# Fitting a minibinder to a MobA-like NTP transferase domain

How do you hold on to a surface that is part charged and part greasy? Our target, a MobA-like NTP transferase domain-containing protein from Lachnospiraceae, mixes acidic and basic side chains with aromatic rings and exposed backbone. A binder must cover the nonpolar parts without stranding polar groups away from water.

Here is the target: MKIRIIYMAGGNSRRFGANKLMEPLNGRFLYRHLLDRLIRICSRHVQWDLNVVTQYPEIKEDLQEEPVTVRFCSESRLGASWSVKAGMEELTDEEACAFFAADQPFFREESAEGFLMEMEKQKPRTGCVVYEDHPGNPVWFDRSCFEELRQLQGDQGGRKVLKKYQEEAAFYPVREARELEDIDYPADMP

And here is our starting binder, 64 residues long: SDASWAFLVQIFYELRKLGFQFDGFMTGREAIEALKDKKRREDVAERLGMSPDEFAEALEEIRR

Predicted complex (target, then binder):
Amino acid sequence: MKIRIIYMAGGNSRRFGANKLMEPLNGRFLYRHLLDRLIRICSRHVQWDLNVVTQYPEIKEDLQEEPVTVRFCSESRLGASWSVKAGMEELTDEEACAFFAADQPFFREESAEGFLMEMEKQKPRTGCVVYEDHPGNPVWFDRSCFEELRQLQGDQGGRKVLKKYQEEAAFYPVREARELEDIDYPADMP
Amino acid sequence: SDASWAFLVQIFYELRKLGFQFDGFMTGREAIEALKDKKRREDVAERLGMSPDEFAEALEEIRR
């Protein structure tokens, strides 16, 4: 199945004038933790195409030698809908897309690959991960959703489309709450 | 709606705890279909602390 994987590394995540995604965590940039797992996954799945959406020149430069398509989007500063549309540029015959959040460094490789394989097998209209009764990223959309995703505005993200098709949404459980933890800056970081 | 989405995710979680899963992972429609079984519906309503009437009303809201 031809799938576009869209890594959302371009939102307004800056902390006091700094890009939080370029902060070190355990010796690597925050955004590289989950991204490096996705790079490994995609090396095993020839029809899965990894695209990174970012407004940050430093992330674009950091990825120059990586096997990913970088979609530079300065409009990401204006709202999540712009990042979604940038991630969907040049879609042709992809049957689905999935959105991952760059600020979830603890999302496990097994969970990412398992989610994508299960969505590919079940072919739901929409899907997301859950921990207990808490839904989160990544999220999945088949090609029937692509026009609605392109029509998002402002700070609207894929969740609006997911909720619209809630009866068709597939729920993929993950084992630990930490997998869905996002890293927020400001001062509550060590 | 946000309320019906939250309720659907809660139903999914309660059905999982009761061991009611289909091959692979459950969709929202499959969760609603699983609740056609009276005992399963009663068990989930009890675990959510809801009366039968409250539960039935919430289910109708998911269906629009």
């Amino acid at each position: 199945m031809k799938i576009r994987i869209i890594y959302m590394a371009g939102g307004n995540s800056r902390r006091f004038g700094a890009n939080k995604l370029m902060e070190p965590l355990n010796g690597r940039f925050l955004y590289r933790h989950l991204l490096d797992r996705l790079i490994r996954i995609c090396s095993r799945h020839v029809q899965w195409d990894l695209n990174v959406v970012t407004q940050y020149p430093e992330i674009k430069e950091d990825l120059q030698e990586e096997p990913v398509t970088v979609r530079f989007c300065s409009e990401s500063r204006l709202g999540a809908s712009w990042s979604v549309k940038a991630g969907m540029e040049e879609l042709t015959d992809e049957e689905a897309c999935a959105f991952f959040a760059a600020d979830q460094p603890f999302f496990r490789e097994e969970s990412a690959e398992g989610f994508l394989m299960e969505m590919e097998k079940q072919k739901p209209r929409t899907g997301c991960v859950v921990y207990e009764d808490h839904p989160g990223n990544p999220v999945w959309f088949d090609r029937s959703c692509f026009e609605e995703l392109r029509q998002l505005q402002g700070d609207q993200g894929g969740r609006k489309v997911l909720k619209k098709y809630q009866e068709e949404a597939a729920f993929y459980p993950v084992r630990e709450a930490r997998e869905l933890e996002d890293i927020d800056y400001p001062a509550d970081m060590p | 709606s946000d309320a019906s989405w939250a309720f659907l995710v809660q139903i999914f979680y309660e059905l999982r705890k009761l061991g009611f899963q289909f091959d692979g992972f459950m969709t929202g429609r499959e969760a609603i279909e699983a609740l056609k079984d009276k005992k399963r519906r009663e068990d989930v309503a009890e675990r959510l602390g809801m009366s039968p009437d409250e539960f039935a009303e919430a289910l109708e809201e998911i269906r629009r």

Every complex we discuss is a computer model, so every binding outcome is a prediction, not a measurement. Each swap is made in the binder, and each mutant is compared with the working design, the best so far.

## 1. Position 25

We begin with phenylalanine 25 to valine, which is predicted to boost binding. In this binder loop, phenylalanine rests against the target's Glu118. Valine adds a backbone hydrogen bond to that residue and also meets Met119, Gln122, Ala170, Phe171 and Tyr172. The smaller side chain probably lets the loop settle closer. We keep it.

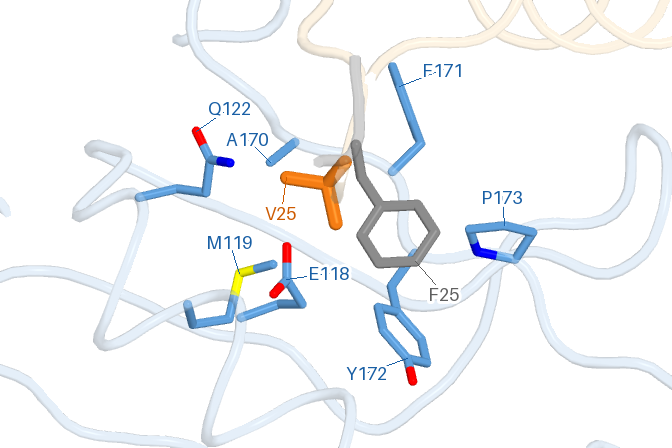
Phenylalanine 25 to valine near target Glu118, Gln122 and Tyr172, with the old side chain gray, the new one orange and target residues blue. Each close-up shows one of several predicted models, with close polar atoms joined by dashes; the text follows the consensus of the predictions, so the two can differ.

## 2. Position 5

Tryptophan 5 to phenylalanine is expected to enhance affinity, and joins the working design. Both rings, on the binder's first helix, lie against target Pro135, Leu162, Lys163, Gln166 and Phe171, with a backbone hydrogen bond to Gln166. Phenylalanine gives up Cys128 and Ala169, so perhaps it simply fits this largely nonpolar pocket with less crowding.

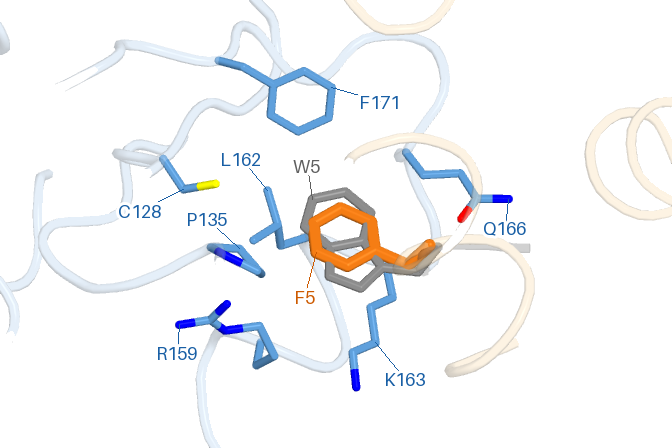
Tryptophan 5 to phenylalanine among target Pro135, Leu162, Lys163, Gln166 and Phe171.

## 3. Position 9

With valine 9 to aspartate, the binder is far less likely to bind, by the model. Valine, one helical turn along, covers the target's Asp133, Pro135 and Phe171; the mutant has no reliable placement. A carboxylate here would plausibly lose its water while facing another acid. Valine stays.

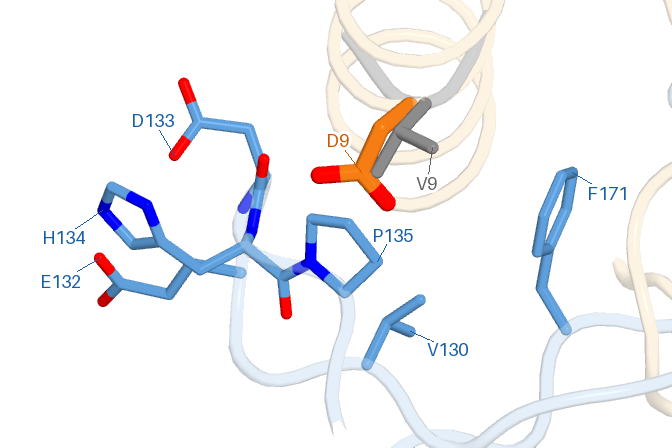
Valine 9 to aspartate, laid onto the earlier pose, near target Asp133, Pro135 and Phe171.

## 4. Position 29

Arginine 29 to glutamate ranks lower, so we retain arginine. Either residue, early in the second helix, touches the target's Glu167 and forms a backbone-to-backbone hydrogen bond with it. The likely difference is charge, since we have put an acid beside target Glu167 and Glu168.

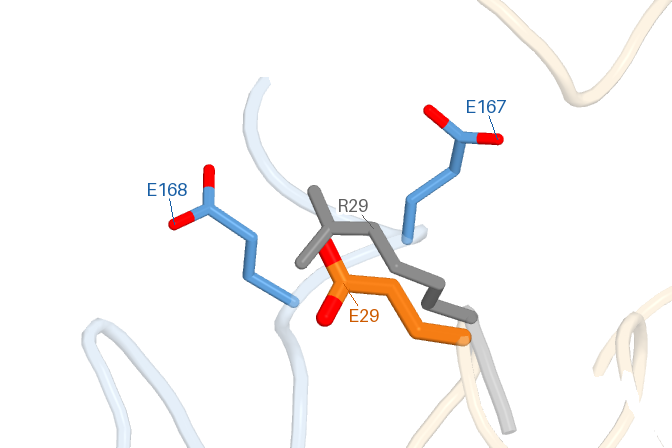
Arginine 29 to glutamate beside target Glu167 and Glu168.

## 5. Position 32

Isoleucine 32 to leucine leaves predicted affinity about the same. Both isomers lean from the second helix onto target Glu167, and their branching seems to matter little. The working design is unchanged.

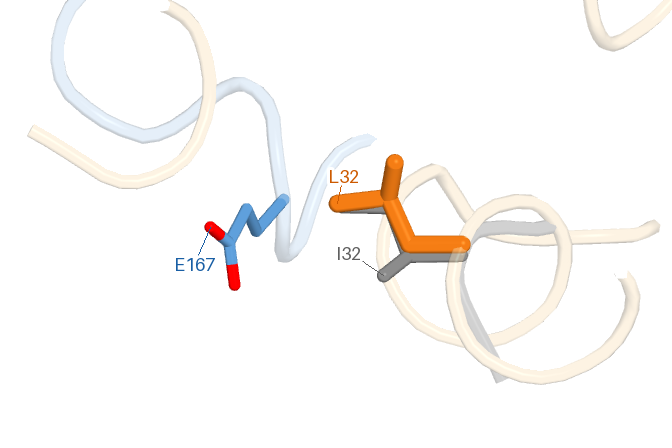
Isoleucine 32 to leucine against target Glu167.

## 6. Position 5

Phenylalanine 5 to tyrosine is predicted to diminish binding sharply. Tyrosine preserves the ring's contacts and even adds a hydrogen bond to the target's Arg159. That bond may not repay the cost of fitting a hydroxyl into the pocket and stripping away its water. We stay with phenylalanine.

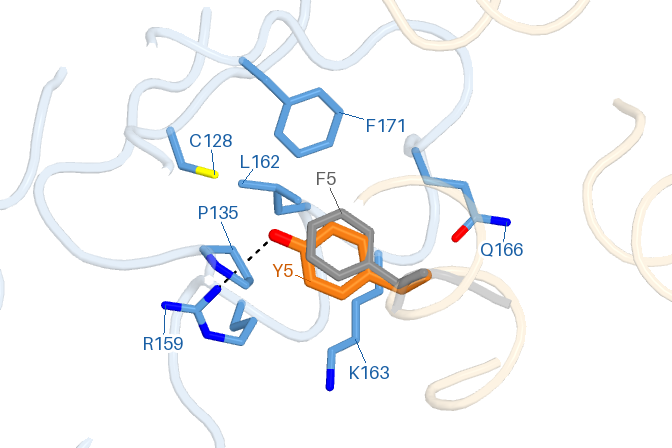
Phenylalanine 5 to tyrosine near target Pro135, Arg159, Leu162 and Phe171.

## 7. Position 10

Glutamine 10 to arginine makes no real difference to the ranking. Glutamine, on the first helix, grazes target Asp133; arginine lies more fully against it, but without a salt bridge. Nearby opposite charges need not pay off, and glutamine remains.

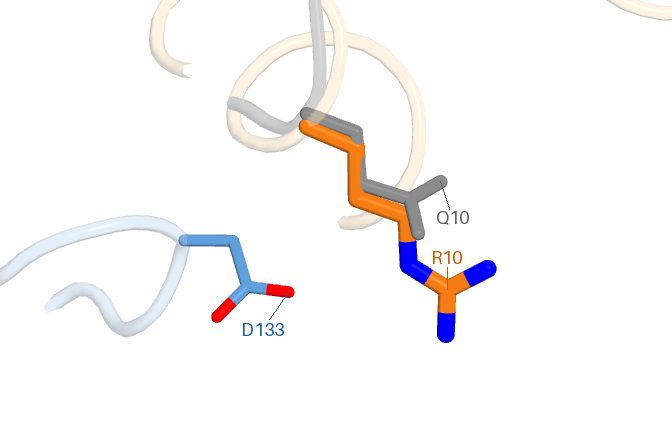
Glutamine 10 to arginine beside target Asp133.

## 8. Position 22

Next, phenylalanine 22 to aspartate ranks higher and becomes the working design. Neither residue makes lasting contact with the target from this loop position, so the contacts offer no explanation. An effect on the loop's own shape is possible.

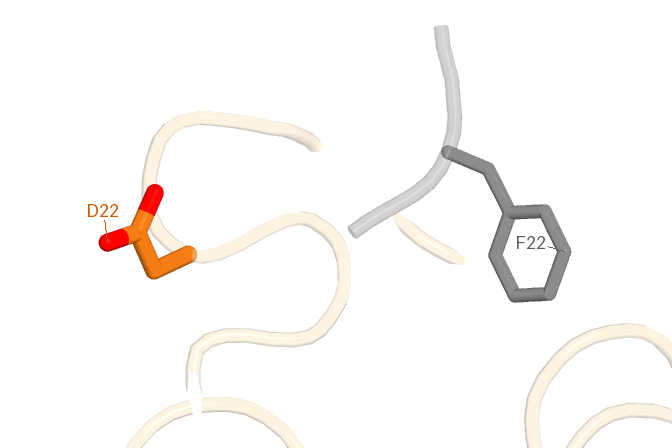
Phenylalanine 22 to aspartate, with the old binder laid onto the new pose and no target residue close enough to draw.

## 9. Positions 8, 25, 29 and 32

Now we combine leucine 8 to arginine, valine 25 to leucine, arginine 29 to tyrosine and isoleucine 32 to asparagine. Together they are expected to reduce affinity greatly, and none is kept.

Arg8 gains a hydrogen bond to target Gln166 but abandons leucine's contact with Phe171. Leu25 adds contacts with target Met119 and Ala170, and Asn32 trades packing on Glu167 for a hydrogen bond. Meanwhile, backbone bonds vanish between binder position 29 and target Glu167, and between binder Gly28 and target Ala169. Lost nonpolar cover and backbone pairing could both matter, but we cannot blame any single swap.

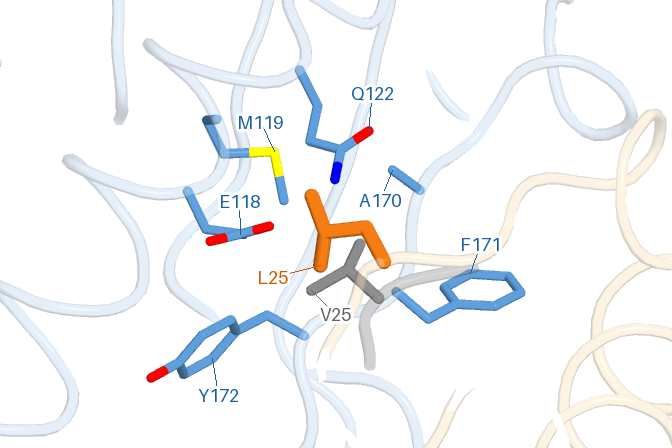
Valine 25 to leucine near target Glu118, Met119, Gln122, Ala170 and Tyr172.

## 10. Position 8

Leucine 8 to valine ranks far lower, so leucine stays. Valine still reaches the target's Gln166 and Phe171 from the first helix. Elsewhere, binder Phe12 loses target Pro173, and binder Ile62 loses a backbone hydrogen bond to Gln166. Valine may be too short to fill this space well.

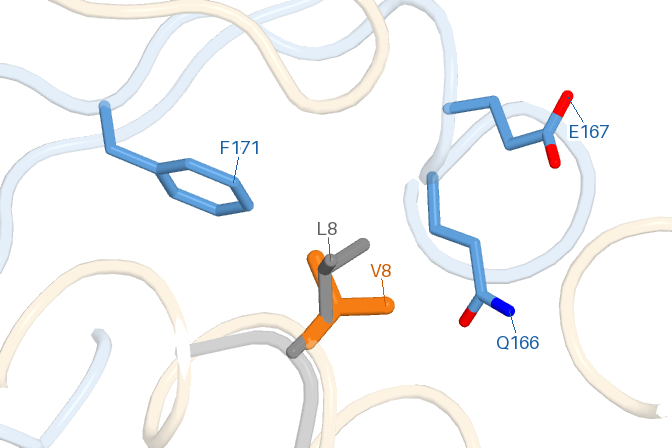
Leucine 8 to valine near target Gln166, Glu167 and Phe171.

## 11. Positions 5, 8, 16 and 62

This mutant carries phenylalanine 5 to lysine, leucine 8 to tyrosine, arginine 16 to glutamate and isoleucine 62 to valine. By the model it is much less likely to bind, and we set it aside.

The original residues engage the target's Leu162 pocket, Phe171, Pro173 and Glu167, respectively; the mutant finds no dependable pose. Lysine in a greasy pocket bordered by target Arg159 and Lys163 is a reasonable suspect, although nothing isolates it.

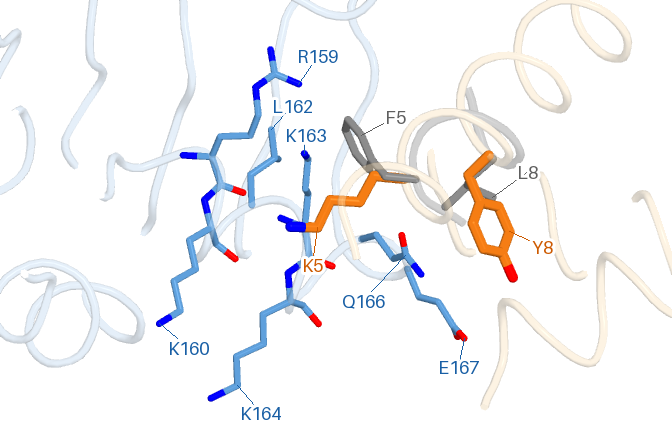
Phenylalanine 5 to lysine and leucine 8 to tyrosine, laid onto the earlier pose, near target Arg159, Leu162, Lys163 and Gln166.

## 12. Position 63

Predicted binding holds steady with arginine 63 to glutamine. Both residues, on the fourth helix, only brush target Glu167, so the charge apparently contributes little. We keep arginine.

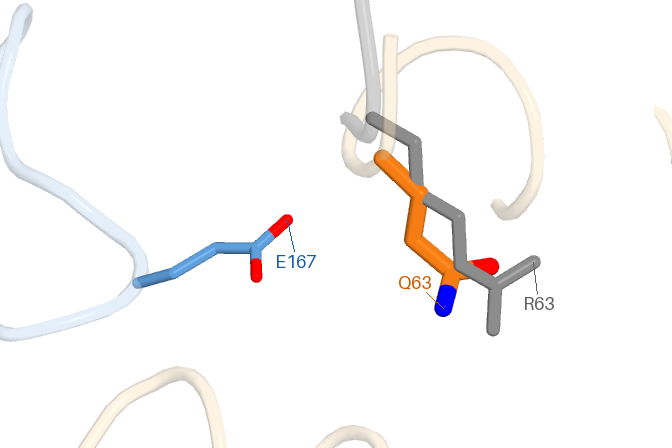
Arginine 63 to glutamine near target Glu167.

## 13. Positions 8, 12, 13 and 32

Here we make leucine 8 to isoleucine, phenylalanine 12 to serine, tyrosine 13 to alanine and isoleucine 32 to leucine. The combination is predicted to boost binding, and all four swaps carry forward.

Ile8 holds on to target Gln166 and Phe171, Ala13 to Glu132 and Asp133, and Leu32 to Glu167. Ser12 keeps target Phe171 but releases Val130 and Pro173. Shedding bulky rings may let the first helix seat more comfortably, though the credit belongs to the group. Notice that binder Ile62 again loses its bond to Gln166, so that bond looks dispensable.

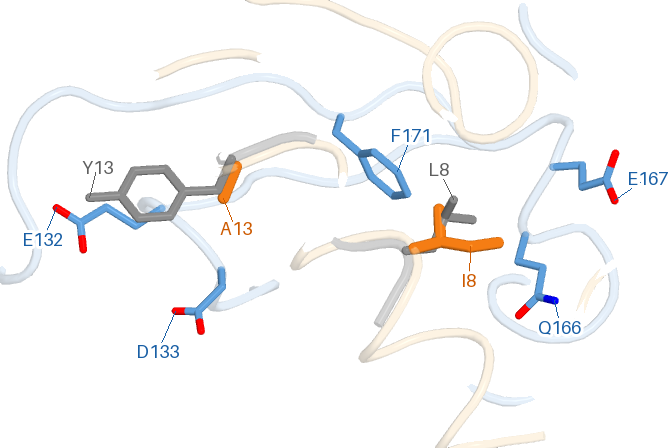
Leucine 8 to isoleucine and tyrosine 13 to alanine near target Glu132, Asp133, Gln166 and Phe171.

## 14. Position 14

Glutamate 14 to alanine ranks about level and is not adopted. Neither residue keeps contact with the target from this spot on the first helix. Binder Lys17 gains a salt bridge to target Glu132, and binder Arg16 a hydrogen bond to Phe171's backbone, without evident benefit.

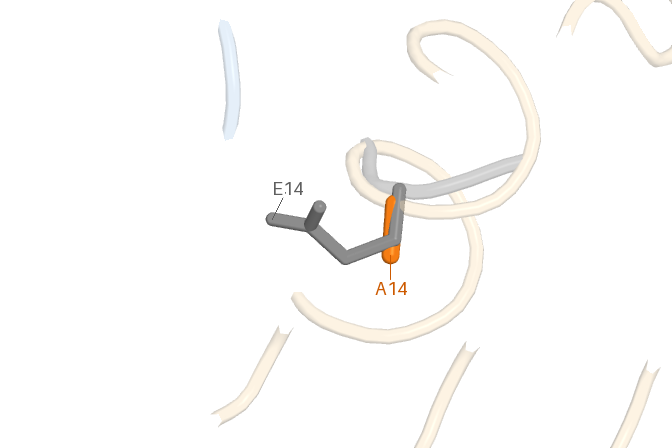
Glutamate 14 to alanine, with no target residue close enough to draw.

## 15. Position 32

Leucine 32 to lysine is expected to reduce affinity substantially. Lysine still lies against target Glu167 and adds a salt bridge, while binder Ile8 loses contact with Gln166. Perhaps a branched nonpolar side chain supports the local packing better than a flexible, charged one. Leucine remains.

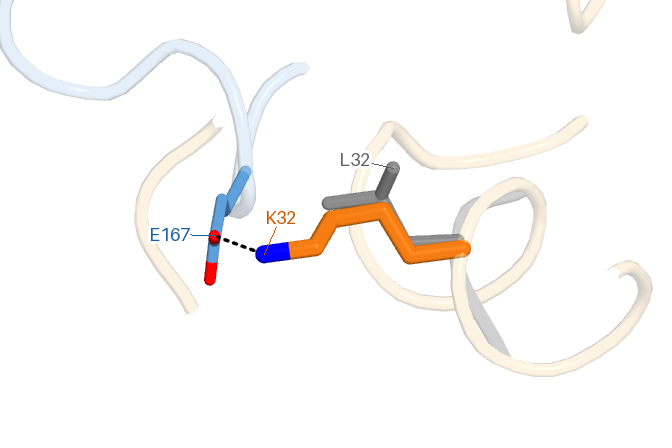
Leucine 32 to lysine against target Glu167.

## 16. Position 63

With arginine 63 to methionine, the prediction hardly moves. The faint contact with target Glu167 disappears, which again suggests a peripheral position. The working design stands.

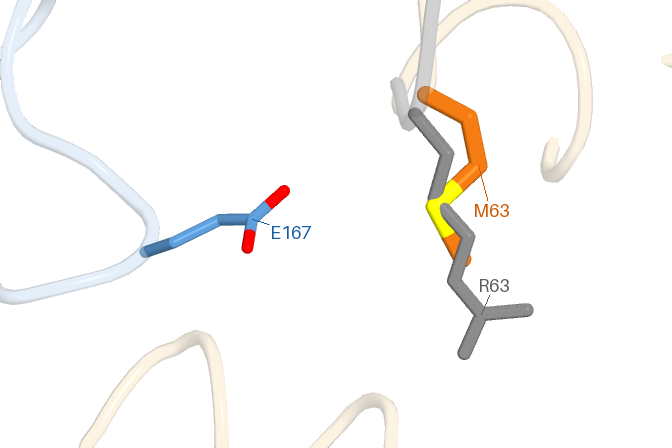
Arginine 63 to methionine near target Glu167.

## 17. Position 2

Aspartate 2 to methionine leaves expected affinity essentially unchanged. At the start of the first helix, methionine keeps the packing against target Lys163 but forfeits the salt bridge. Water probably competes well for this charge pair. We retain aspartate.

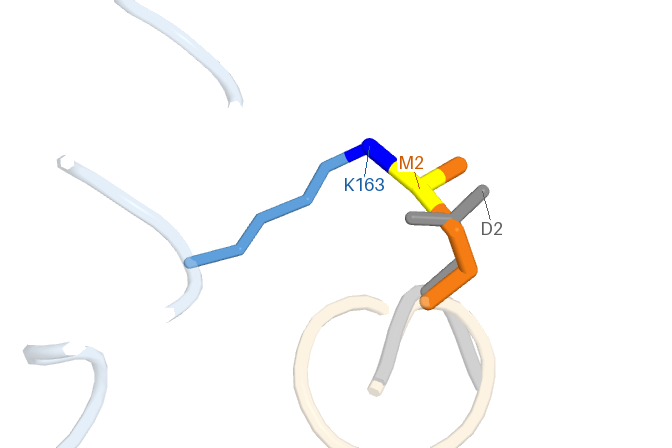
Aspartate 2 to methionine beside target Lys163.

## What this target wants

The best design is mutant 13, which ranks far above the start and has a confidently modeled interface: SDASFAFIVQISAELRKLGFQDDGVMTGREALEALKDKKRREDVAERLGMSPDEFAEALEEIRR

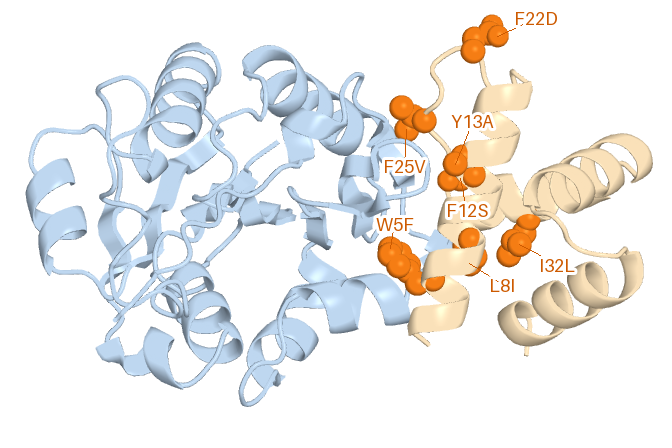
The final complex, with the target pale blue, the binder pale orange and side chains that differ from the start as orange spheres.

The predictions favor well-fitted nonpolar side chains on the binder's first helix: phenylalanine at 5 in the target's Pro135, Leu162 and Phe171 pocket, leucine or isoleucine at 8, and valine at 9. Small residues at 12 and 13 are supported only as part of a combination.

Further along, they favor aspartate over phenylalanine at 22, compact valine at 25, arginine over glutamate at 29, and leucine or isoleucine at 32. Throughout the improvements, binder Met26, Gly28 and Arg29 pair backbone to backbone with target Phe171, Ala169 and Glu167, an arrangement that looks worth preserving. Binder positions 2, 10, 14 and 63 tolerate the swaps tried.

The models argue against tyrosine at 5, valine at 8, acids at 9 or 29, and lysine at 32. On this target, they give us little reason to trade a good nonpolar fit for an extra hydrogen bond or salt bridge.